# Designing a minibinder for a lactococcin 972 family bacteriocin

The target was a lactococcin 972 family bacteriocin from an unclassified Frigoribacterium.

Target sequence: MKKTMTTAASAAAALTLAGALLVPTSASAAEPTPAGVEHAVSGSALVPADRLGLLTTEIKEGGQWTYGVDNGLYSNYWHKHRSHGSSVINGNGQKNSSSDVRGGLWSHSRINKTIAGNTAYWRIR

Starting minibinder sequence: MSKKKKKAIGEGDGVGIYDLMVRLMNMDGFENPDEARAPHLKLIDEWFAENEFKDPKFKKELYENLREMVEMTIKLKFPDELEEQQ

In silico complex, binder last:
Amino acid sequence: MKKTMTTAASAAAALTLAGALLVPTSASAAEPTPAGVEHAVSGSALVPADRLGLLTTEIKEGGQWTYGVDNGLYSNYWHKHRSHGSSVINGNGQKNSSSDVRGGLWSHSRINKTIAGNTAYWRIR
Amino acid sequence: MSKKKKKAIGEGDGVGIYDLMVRLMNMDGFENPDEARAPHLKLIDEWFAENEFKDPKFKKELYENLREMVEMTIKLKFPDELEEQQ
């Protein structure tokens, strides 16, 4: 019967990350990148509305990007390691953008499609 | 004839292509490629059995696209699948 040890570990980790005593760590945790400070990468594709039900799957920056149309417009992106997301914009300028998710989770975005001007996006943070 | 078989997959109405795709992207609860592959391919086969297609070329292309997506997802989610003959 060994189920009592979880309490101590979780409490310590959570409070430490709140930055109470992590003055030097929180200030420099992931920021100090001398050159190429921002490694955000993204891409997009126009999605023809006339090929209902066909999806496209591509590898972008080592992640899986699956996008297309059925009766809607969608973009799904997965990356193993990096924070990432996906977005769609239709021809009426309407947009749906996922939140950024941590590595290992799927990002999903979907909106109504239009007859033209449908665009799918993927992004890494 | 109002009864339709298209409601066998989901908890409500039948599953569309997007809903199927999202379910196929979910690899949670599987430990290795072989464990993940069979249920996902079965889900594709079941969905195709429950849905009607007027265009056999479209049906074939969609089927191939979905299977390719599953294989790619497995390779990315289980990167140690390299040639382990078991």
């Amino acid at each position: 019967m060994k189920k009592t040890m979880t309490t101590a570990a979780s409490a310590a980790a959570a409070l430490t990350l709140a930055g109470a005593l992590l003055v030097p760590t929180s200030a420099s945790a992931a920021e100090p990148t001398p050159a190429g400070v921002e490694h955000a990468v993204s891409g997009s594709a126009l999605v023809p509305a006339d090929r209902l039900g066909l999806l496209t799957t591509e590898i972008k920056e080592g992640g899986q990007w699956t996008y297309g149309v059925d009766n809607g417009l969608y973009s799904n992106y997965w990356h193993k390691h990096r924070s990432h997301g996906s977005s769609v914009i239709n021809g009426n300028g309407q947009k749906n953008s996922s939140s950024d998710v941590r590595g290992g989770l799927w990002s999903h975005s979907r909106i109504n499609k239009t007859i033209a001007g449908n665009t799918a996006y993927w992004r890494i943070r | 004839m109002s009864k339709k078989k298209k409601k066998a997959i989901g908890e409500g109405d039948g599953v569309g292509i997007y809903d199927l795709m999202v379910r196929l992207m979910n690899m949670d609860g599987f430990e290795n490629p072989d464990e993940a592959r069979a249920p996902h391919l079965k889900l594709i086969d079941e969905w195709f059995a429950e849905n009607e297609f007027k265009d056999p070329k479209f049906k074939k292309e969609l089927y191939e696209n979905l299977r390719e997506m599953v294989e790619m997802t497995i390779k990315l989610k289980f990167p140690d699948e390299l040639e382990e003959q078991q």

Every structure and every effect on binding described here was predicted by computation, and none was measured.

## Helix 3 and the strands around target Gln64

The first variant combined the binder edits L76A and K77R, and its predicted effect was negative. In helix 3, Leu76 had rested against the target's Gln64 and Trp78, with Lys77 also lying on Trp78. The shorter Ala76 reached only the tryptophan, Arg77 merely grazed it, and the binder's Met72 lost its contact with Gln64. Thinner packing was a plausible cause, although this variant could not apportion the loss between its edits.

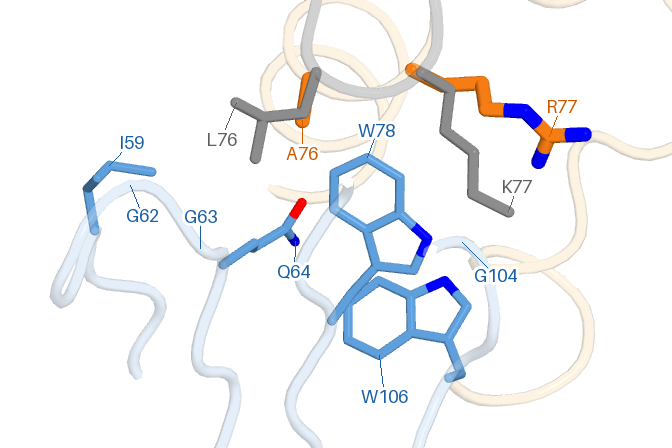
The L76A and K77R edits near target Gln64 and Trp78, with old side chains in gray, new ones in orange and target residues in blue. In every panel, a dashed line is a polar contact in that particular model; the text follows the consensus of the predictions, so the two can differ.

L76Y on its own had a neutral predicted effect. Tyr76 kept the contact with target Trp78 and exchanged Gln64 for Ile59, so the site appeared to have room for an aromatic ring. Elsewhere, binder Met21 gained a contact with target Leu55, while binder Tyr18 lost its hydrogen bond to target Asn76. The gains and losses may have balanced, and the starting design remained the parent sequence.

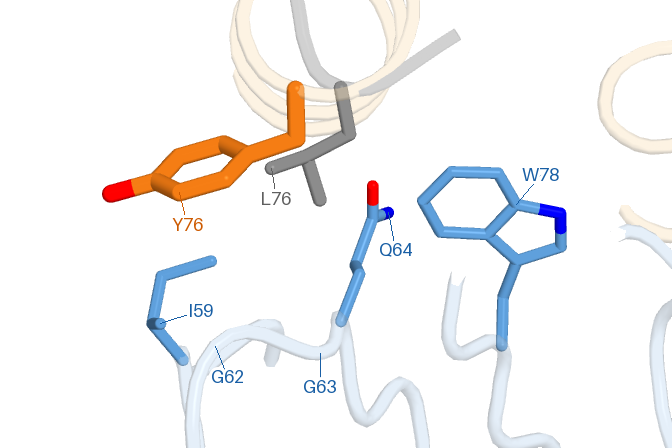
The L76Y edit beside target Ile59, Gln64 and Trp78.

Pairing V22M with M72R was expected neither to help nor to hurt. In helix 1, Met22 lay against target His108 just as Val22 had. In helix 3, Met72 had covered the target's Thr57, Ile59 and Gln64, which Arg72 only brushed. Binder Phe58 also lost touch with target Leu52 and Gly53, but new contacts from binder Ile17 and Met21 may have compensated. Close packing at position 72 thus seemed dispensable in this combination.

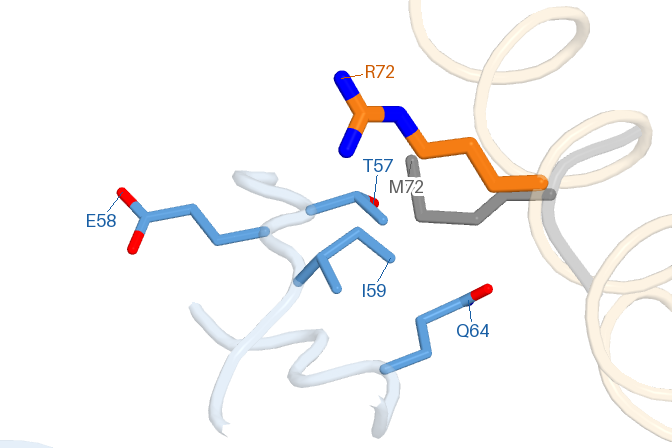
The M72R edit beside target Thr57, Ile59 and Gln64.

## Helices 1 and 3 across the target's strands and loops

With Y18L and L66S together, the predicted effect was strongly negative. Tyr18, in helix 1, had lain against the target's Tyr74 and Arg110, hydrogen-bonded to Asn76 and made a backbone hydrogen bond with Asp70. Leu66, in helix 3, had met target Leu55. The variant could not be placed reliably on the target, so its new contacts were unknown. Leucine lacks tyrosine's ring and hydroxyl, and serine offers little nonpolar surface, so either edit could have been responsible.

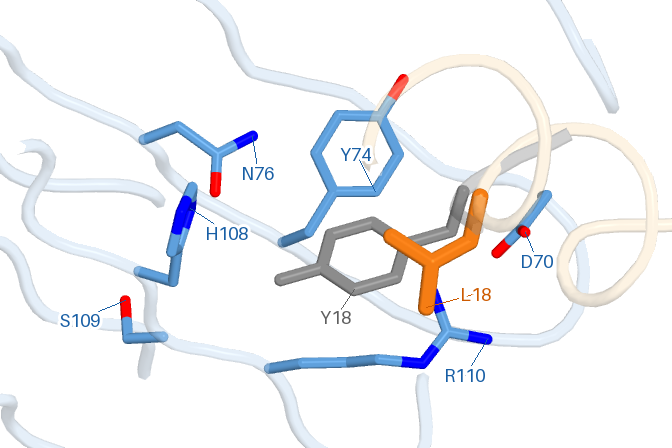
The Y18L edit, overlaid on the parent's pose, near target Asp70, Tyr74, Asn76 and Arg110.

The next variant carried E61F and L76F, both in helix 3, and left predicted binding about where it was. Glu61 had only skimmed target Leu54, and Phe61 found no lasting partner. Phe76 retained leucine's contacts with target Gln64 and Trp78 and spread onto Ile59, Gly62 and Gly63. A salt bridge also formed between binder Asp55 and target Arg51, but binder Val22 left His108, and Phe58 traded Leu52 and Gly53 for Arg51. As with tyrosine, a larger ring at position 76 was accommodated without an overall gain.

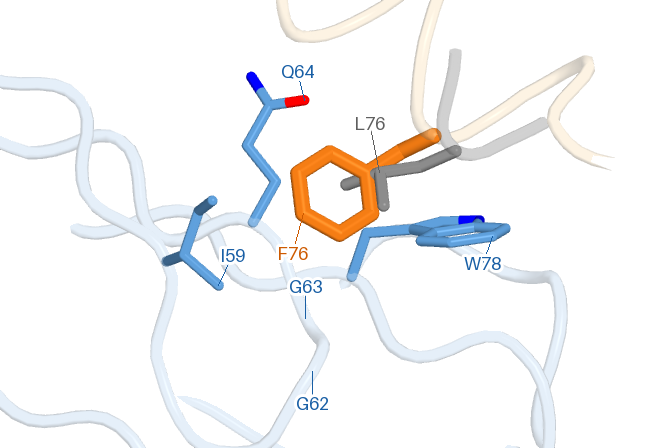
The L76F edit beside target Ile59, Gly62, Gly63, Gln64 and Trp78.

The single edit M69R was expected to hurt severely. Met69 had extended from helix 3 onto the target's Leu55 and Thr66, and with arginine in its place no dependable complex emerged. The likely difficulty was the charged guanidinium group, which is costly to remove from water and had no acidic partner among the residues that methionine had touched.

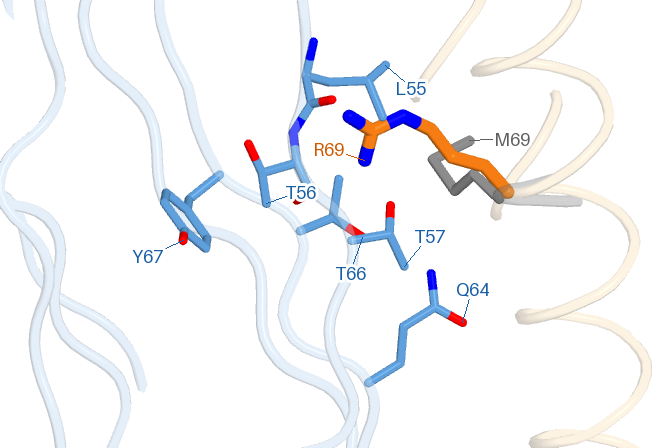
The M69R edit, overlaid on the parent's pose, near target Leu55, Gln64 and Thr66.

M25Y, in helix 1, had a large negative predicted effect. Met25 had fitted against the target's Thr66, Asn76 and Trp106, with a backbone hydrogen bond to Trp106. Tyr25 touched the same residues, added His108 and hydrogen-bonded to Asn76, but the bond to Trp106 disappeared and the binder shifted on the target. Binder Val22 lost His108, and Phe58 lost Leu52 and Gly53, while new contacts formed at Ile17 and Asp55. The rigid ring probably could not follow a contour that flexible methionine had matched, so its extra local contacts came with a less favorable overall fit.

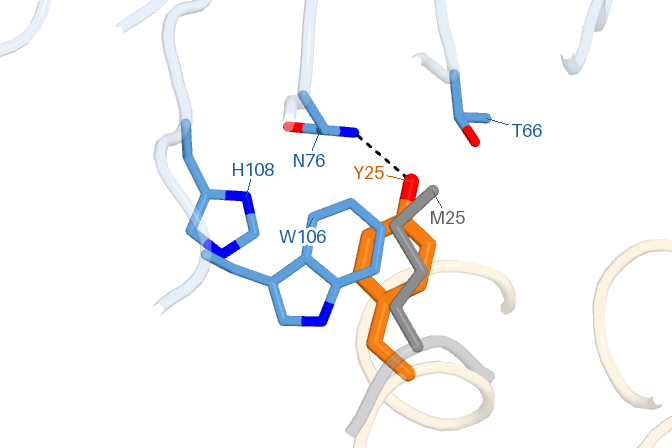
The M25Y edit, with the parent overlaid on the variant's pose, near target Thr66, Asn76, Trp106 and His108.

For Y18N with V22P, the predicted effect was strongly negative, and the binder's position on the target became uncertain. Asparagine can form hydrogen bonds, but it was probably too small to replace the ring of Tyr18 against target Tyr74 and Arg110. Proline, replacing the valine that had touched target His108, lacks a backbone amide hydrogen and may have distorted helix 1. The two possible causes could not be separated.

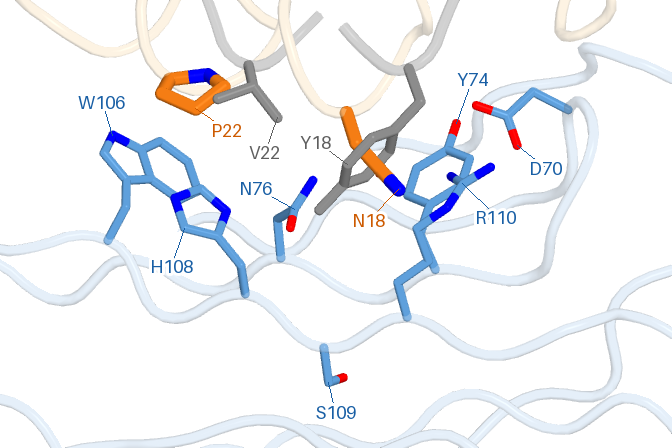
The Y18N and V22P edits near target Tyr74, Asn76, His108 and Arg110.

M25F and N65L together were expected to hurt greatly. No trustworthy binding arrangement was found for this variant. Phenylalanine again put a rigid ring where Met25 had met target Thr66, Asn76 and Trp106. In helix 3, Asn65 had both touched target Leu55 and hydrogen-bonded to its backbone, a bond that a leucine side chain cannot make. The result agreed with the poor showing of tyrosine at position 25, but it did not establish the cost of either edit alone.

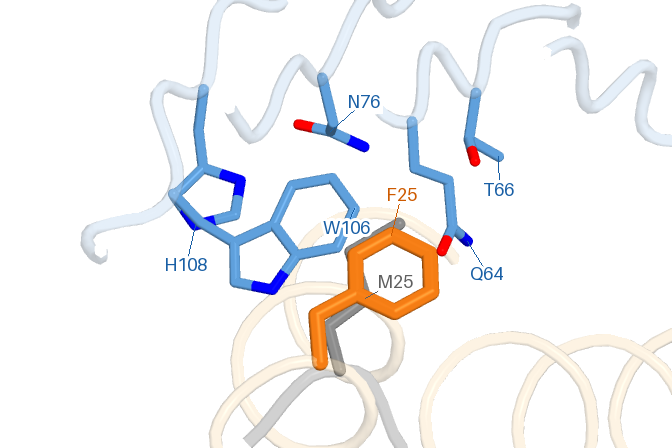
The M25F edit near target Thr66, Asn76, Trp106 and His108.

M69L made no appreciable difference to predicted binding. Leu69 kept methionine's contact with target Thr66 but no longer reached Leu55. Binder Met21 picked up Leu55 instead, and binder Asn26 formed a hydrogen bond to target His108. Set beside the arginine variant, this suggested that position 69 needed an uncharged, nonpolar side chain more than methionine's exact shape. The parent sequence was still the starting design.

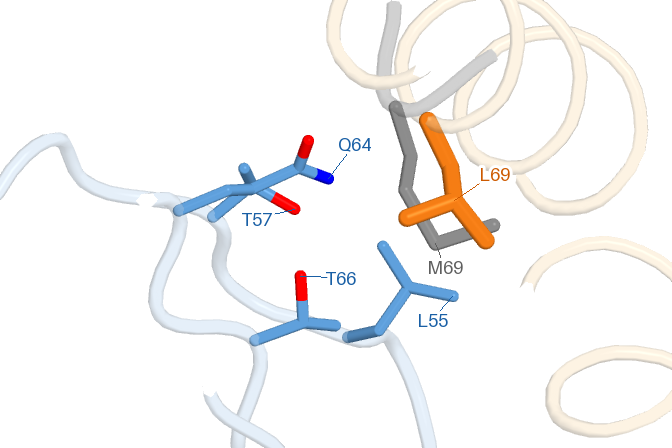
The M69L edit near target Leu55 and Thr66.

## The binder's N-terminal loop and the edges of the interface

E11P, in the loop before helix 1, had a positive predicted effect. Glu11 had made no persistent contact, and Pro11 only just reached target Leu52. Farther away, binder Glu61 settled onto target Leu54 and Met69 gained a backbone hydrogen bond with Gln64, while Phe58 lost Leu52. The proline's own contact hardly explained the gain. It may have restricted the loop's motion, or the removal of a negative charge may have mattered. This variant became the parent sequence.

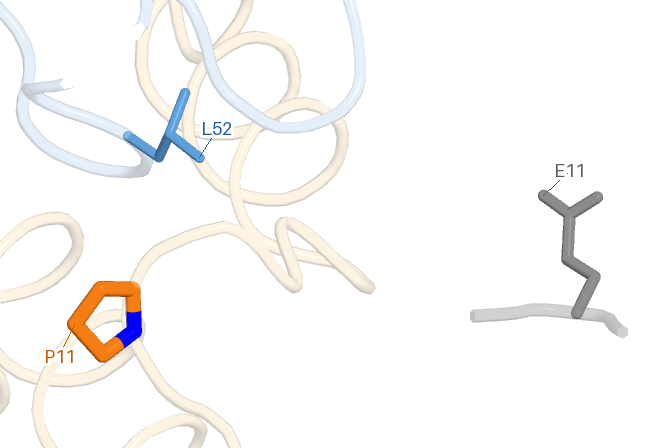
The E11P edit, with the parent overlaid on the variant's pose, near target Leu52.

Made alone in the new parent sequence, L76A was expected to hurt. Leu76 had been touching the target's Gly63, Gln64 and Trp78, and alanine retained only Trp78. Binder Met72 exchanged Gln64 for Glu58, and the recently gained contacts of Glu61 and Met69 vanished. Shortening this side chain was therefore enough to weaken predicted binding without any edit at Lys77. Since tyrosine and phenylalanine had been tolerated, position 76 appeared to need bulk more than a particular shape.

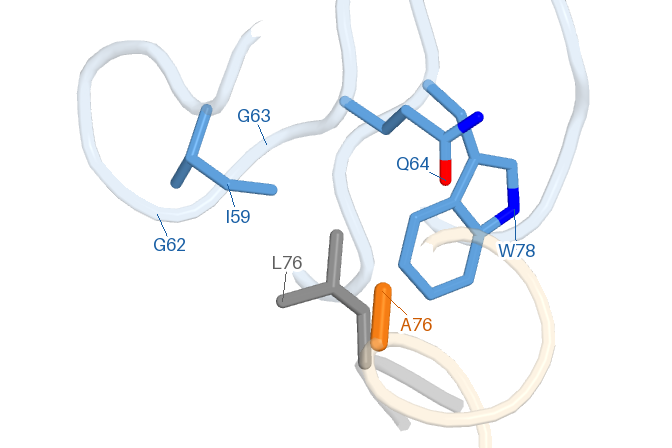
The L76A edit near target Gly63, Gln64 and Trp78.

The predicted effect of I17V, in helix 1, was neutral. In this parent sequence, Ile17 made only glancing contact with target Gly53. Val17 instead lay against target Asp70 and made a backbone hydrogen bond with it. These contacts brought no evident benefit, and the edit was not kept.

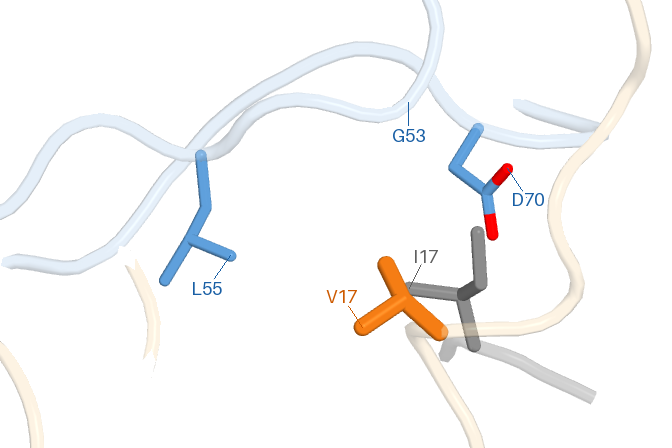
The I17V edit near target Gly53 and Asp70.

I17N was expected to leave binding essentially unchanged. Asn17 replaced the faint contact of isoleucine with a hydrogen bond to the backbone of target Gly53. Such a bond may gain little where water can satisfy the same groups. With both a smaller nonpolar residue and a polar one tolerated, position 17 seemed to contribute little, and Ile17 stayed.

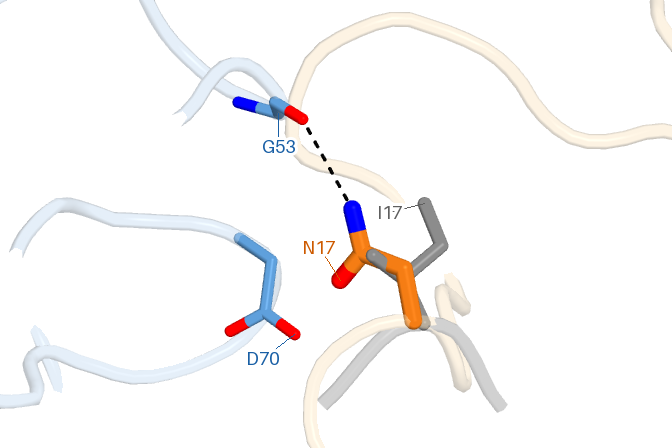
The I17N edit near target Gly53 and Asp70.

G14L and V15D, adjacent edits in the binder's loop, were together expected to help. Gly14 had scarcely reached the target's Asp70 and Asn71, whereas Leu14 nestled against Leu52, Gly53 and Asp70 and made a backbone hydrogen bond with Asn71. Val15 had lacked a stable partner, and Asp15 only brushed Asn71. Binder Asn65 also gained a contact with target Leu54. Leucine appeared to bridge two target loops, while aspartate may have suited an exposed position better than valine, but neither edit was tested alone. Both joined E11P in the parent sequence.

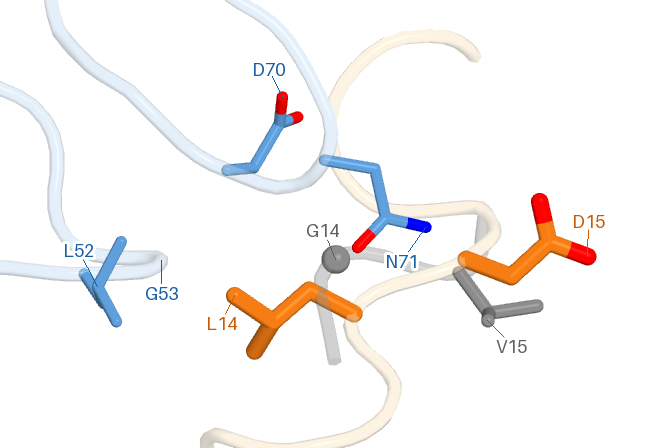
The G14L and V15D edits near target Leu52, Gly53, Asp70 and Asn71.

Combining Y18K with M72L gave a strongly negative predicted effect. Lys18 touched only target His108, giving up all of tyrosine's interactions with Asp70, Tyr74, Asn76 and Arg110. Leu72 kept target Thr57 and Ile59 but exchanged Gln64 for Glu58. The binder moved, with Leu14 leaving Leu52 and Gly53 for Leu54 and Tyr74, and Met21 losing Leu55. Loss of the ring, together with a positive charge near target Arg110, was a plausible explanation, though a contribution from M72L could not be excluded.

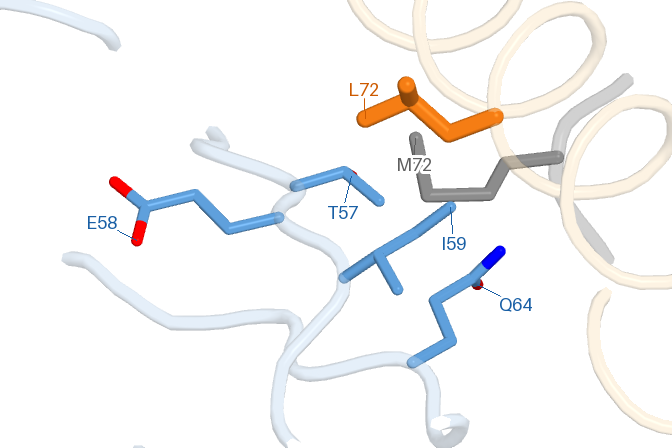
The M72L edit beside target Thr57, Glu58, Ile59 and Gln64.

## The complete interface

The best design carried E11P, G14L and V15D. Its predicted binding was far better than that of the starting design, and its interface was modelled with confidence.

Final minibinder sequence: MSKKKKKAIGPGDLDGIYDLMVRLMNMDGFENPDEARAPHLKLIDEWFAENEFKDPKFKKELYENLREMVEMTIKLKFPDELEEQQ

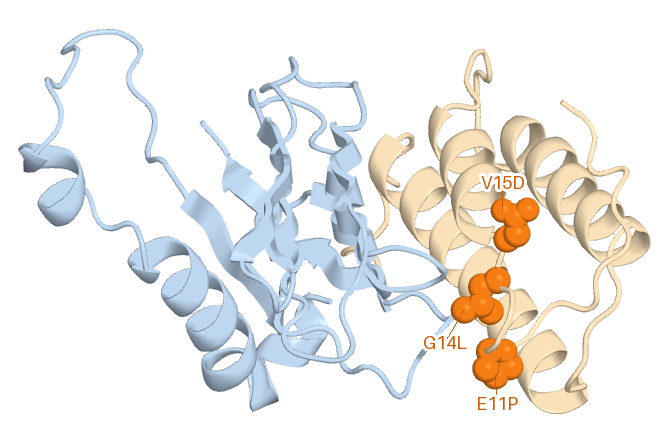
The whole final complex, with the target in pale blue, the binder in pale orange and the side chains that differ from the start as orange spheres.

The predictions favored a binder that laid two helices across the target's strands and neighboring loops. In helix 1, they favored flexible Met25 against target Thr66, Asn76 and Trp106, and Tyr18 against target Tyr74 and Arg110 with its hydrogen bond to Asn76. Every variant lacking Tyr18 fared much worse, although each also carried a second edit. In helix 3, they favored methionine or leucine at position 69 over target Thr66, and leucine or an aromatic residue at position 76 beside target Trp78. Binder Asn65 and Leu66 met target Leu55, and Thr73 hydrogen-bonded to target Gln64, but their individual importance was not established.

The gains came from the loop before helix 1, where the predictions favored Pro11 and the pair Leu14 and Asp15, with the leucine reaching the target's Leu52, Gly53 and Asp70. Position 17 accepted varied chemistry. The clearest things to avoid were a positively charged arginine at position 69, a bulky ring at position 25 and a side chain as small as alanine at position 76, with replacement of Tyr18 also a considerable risk.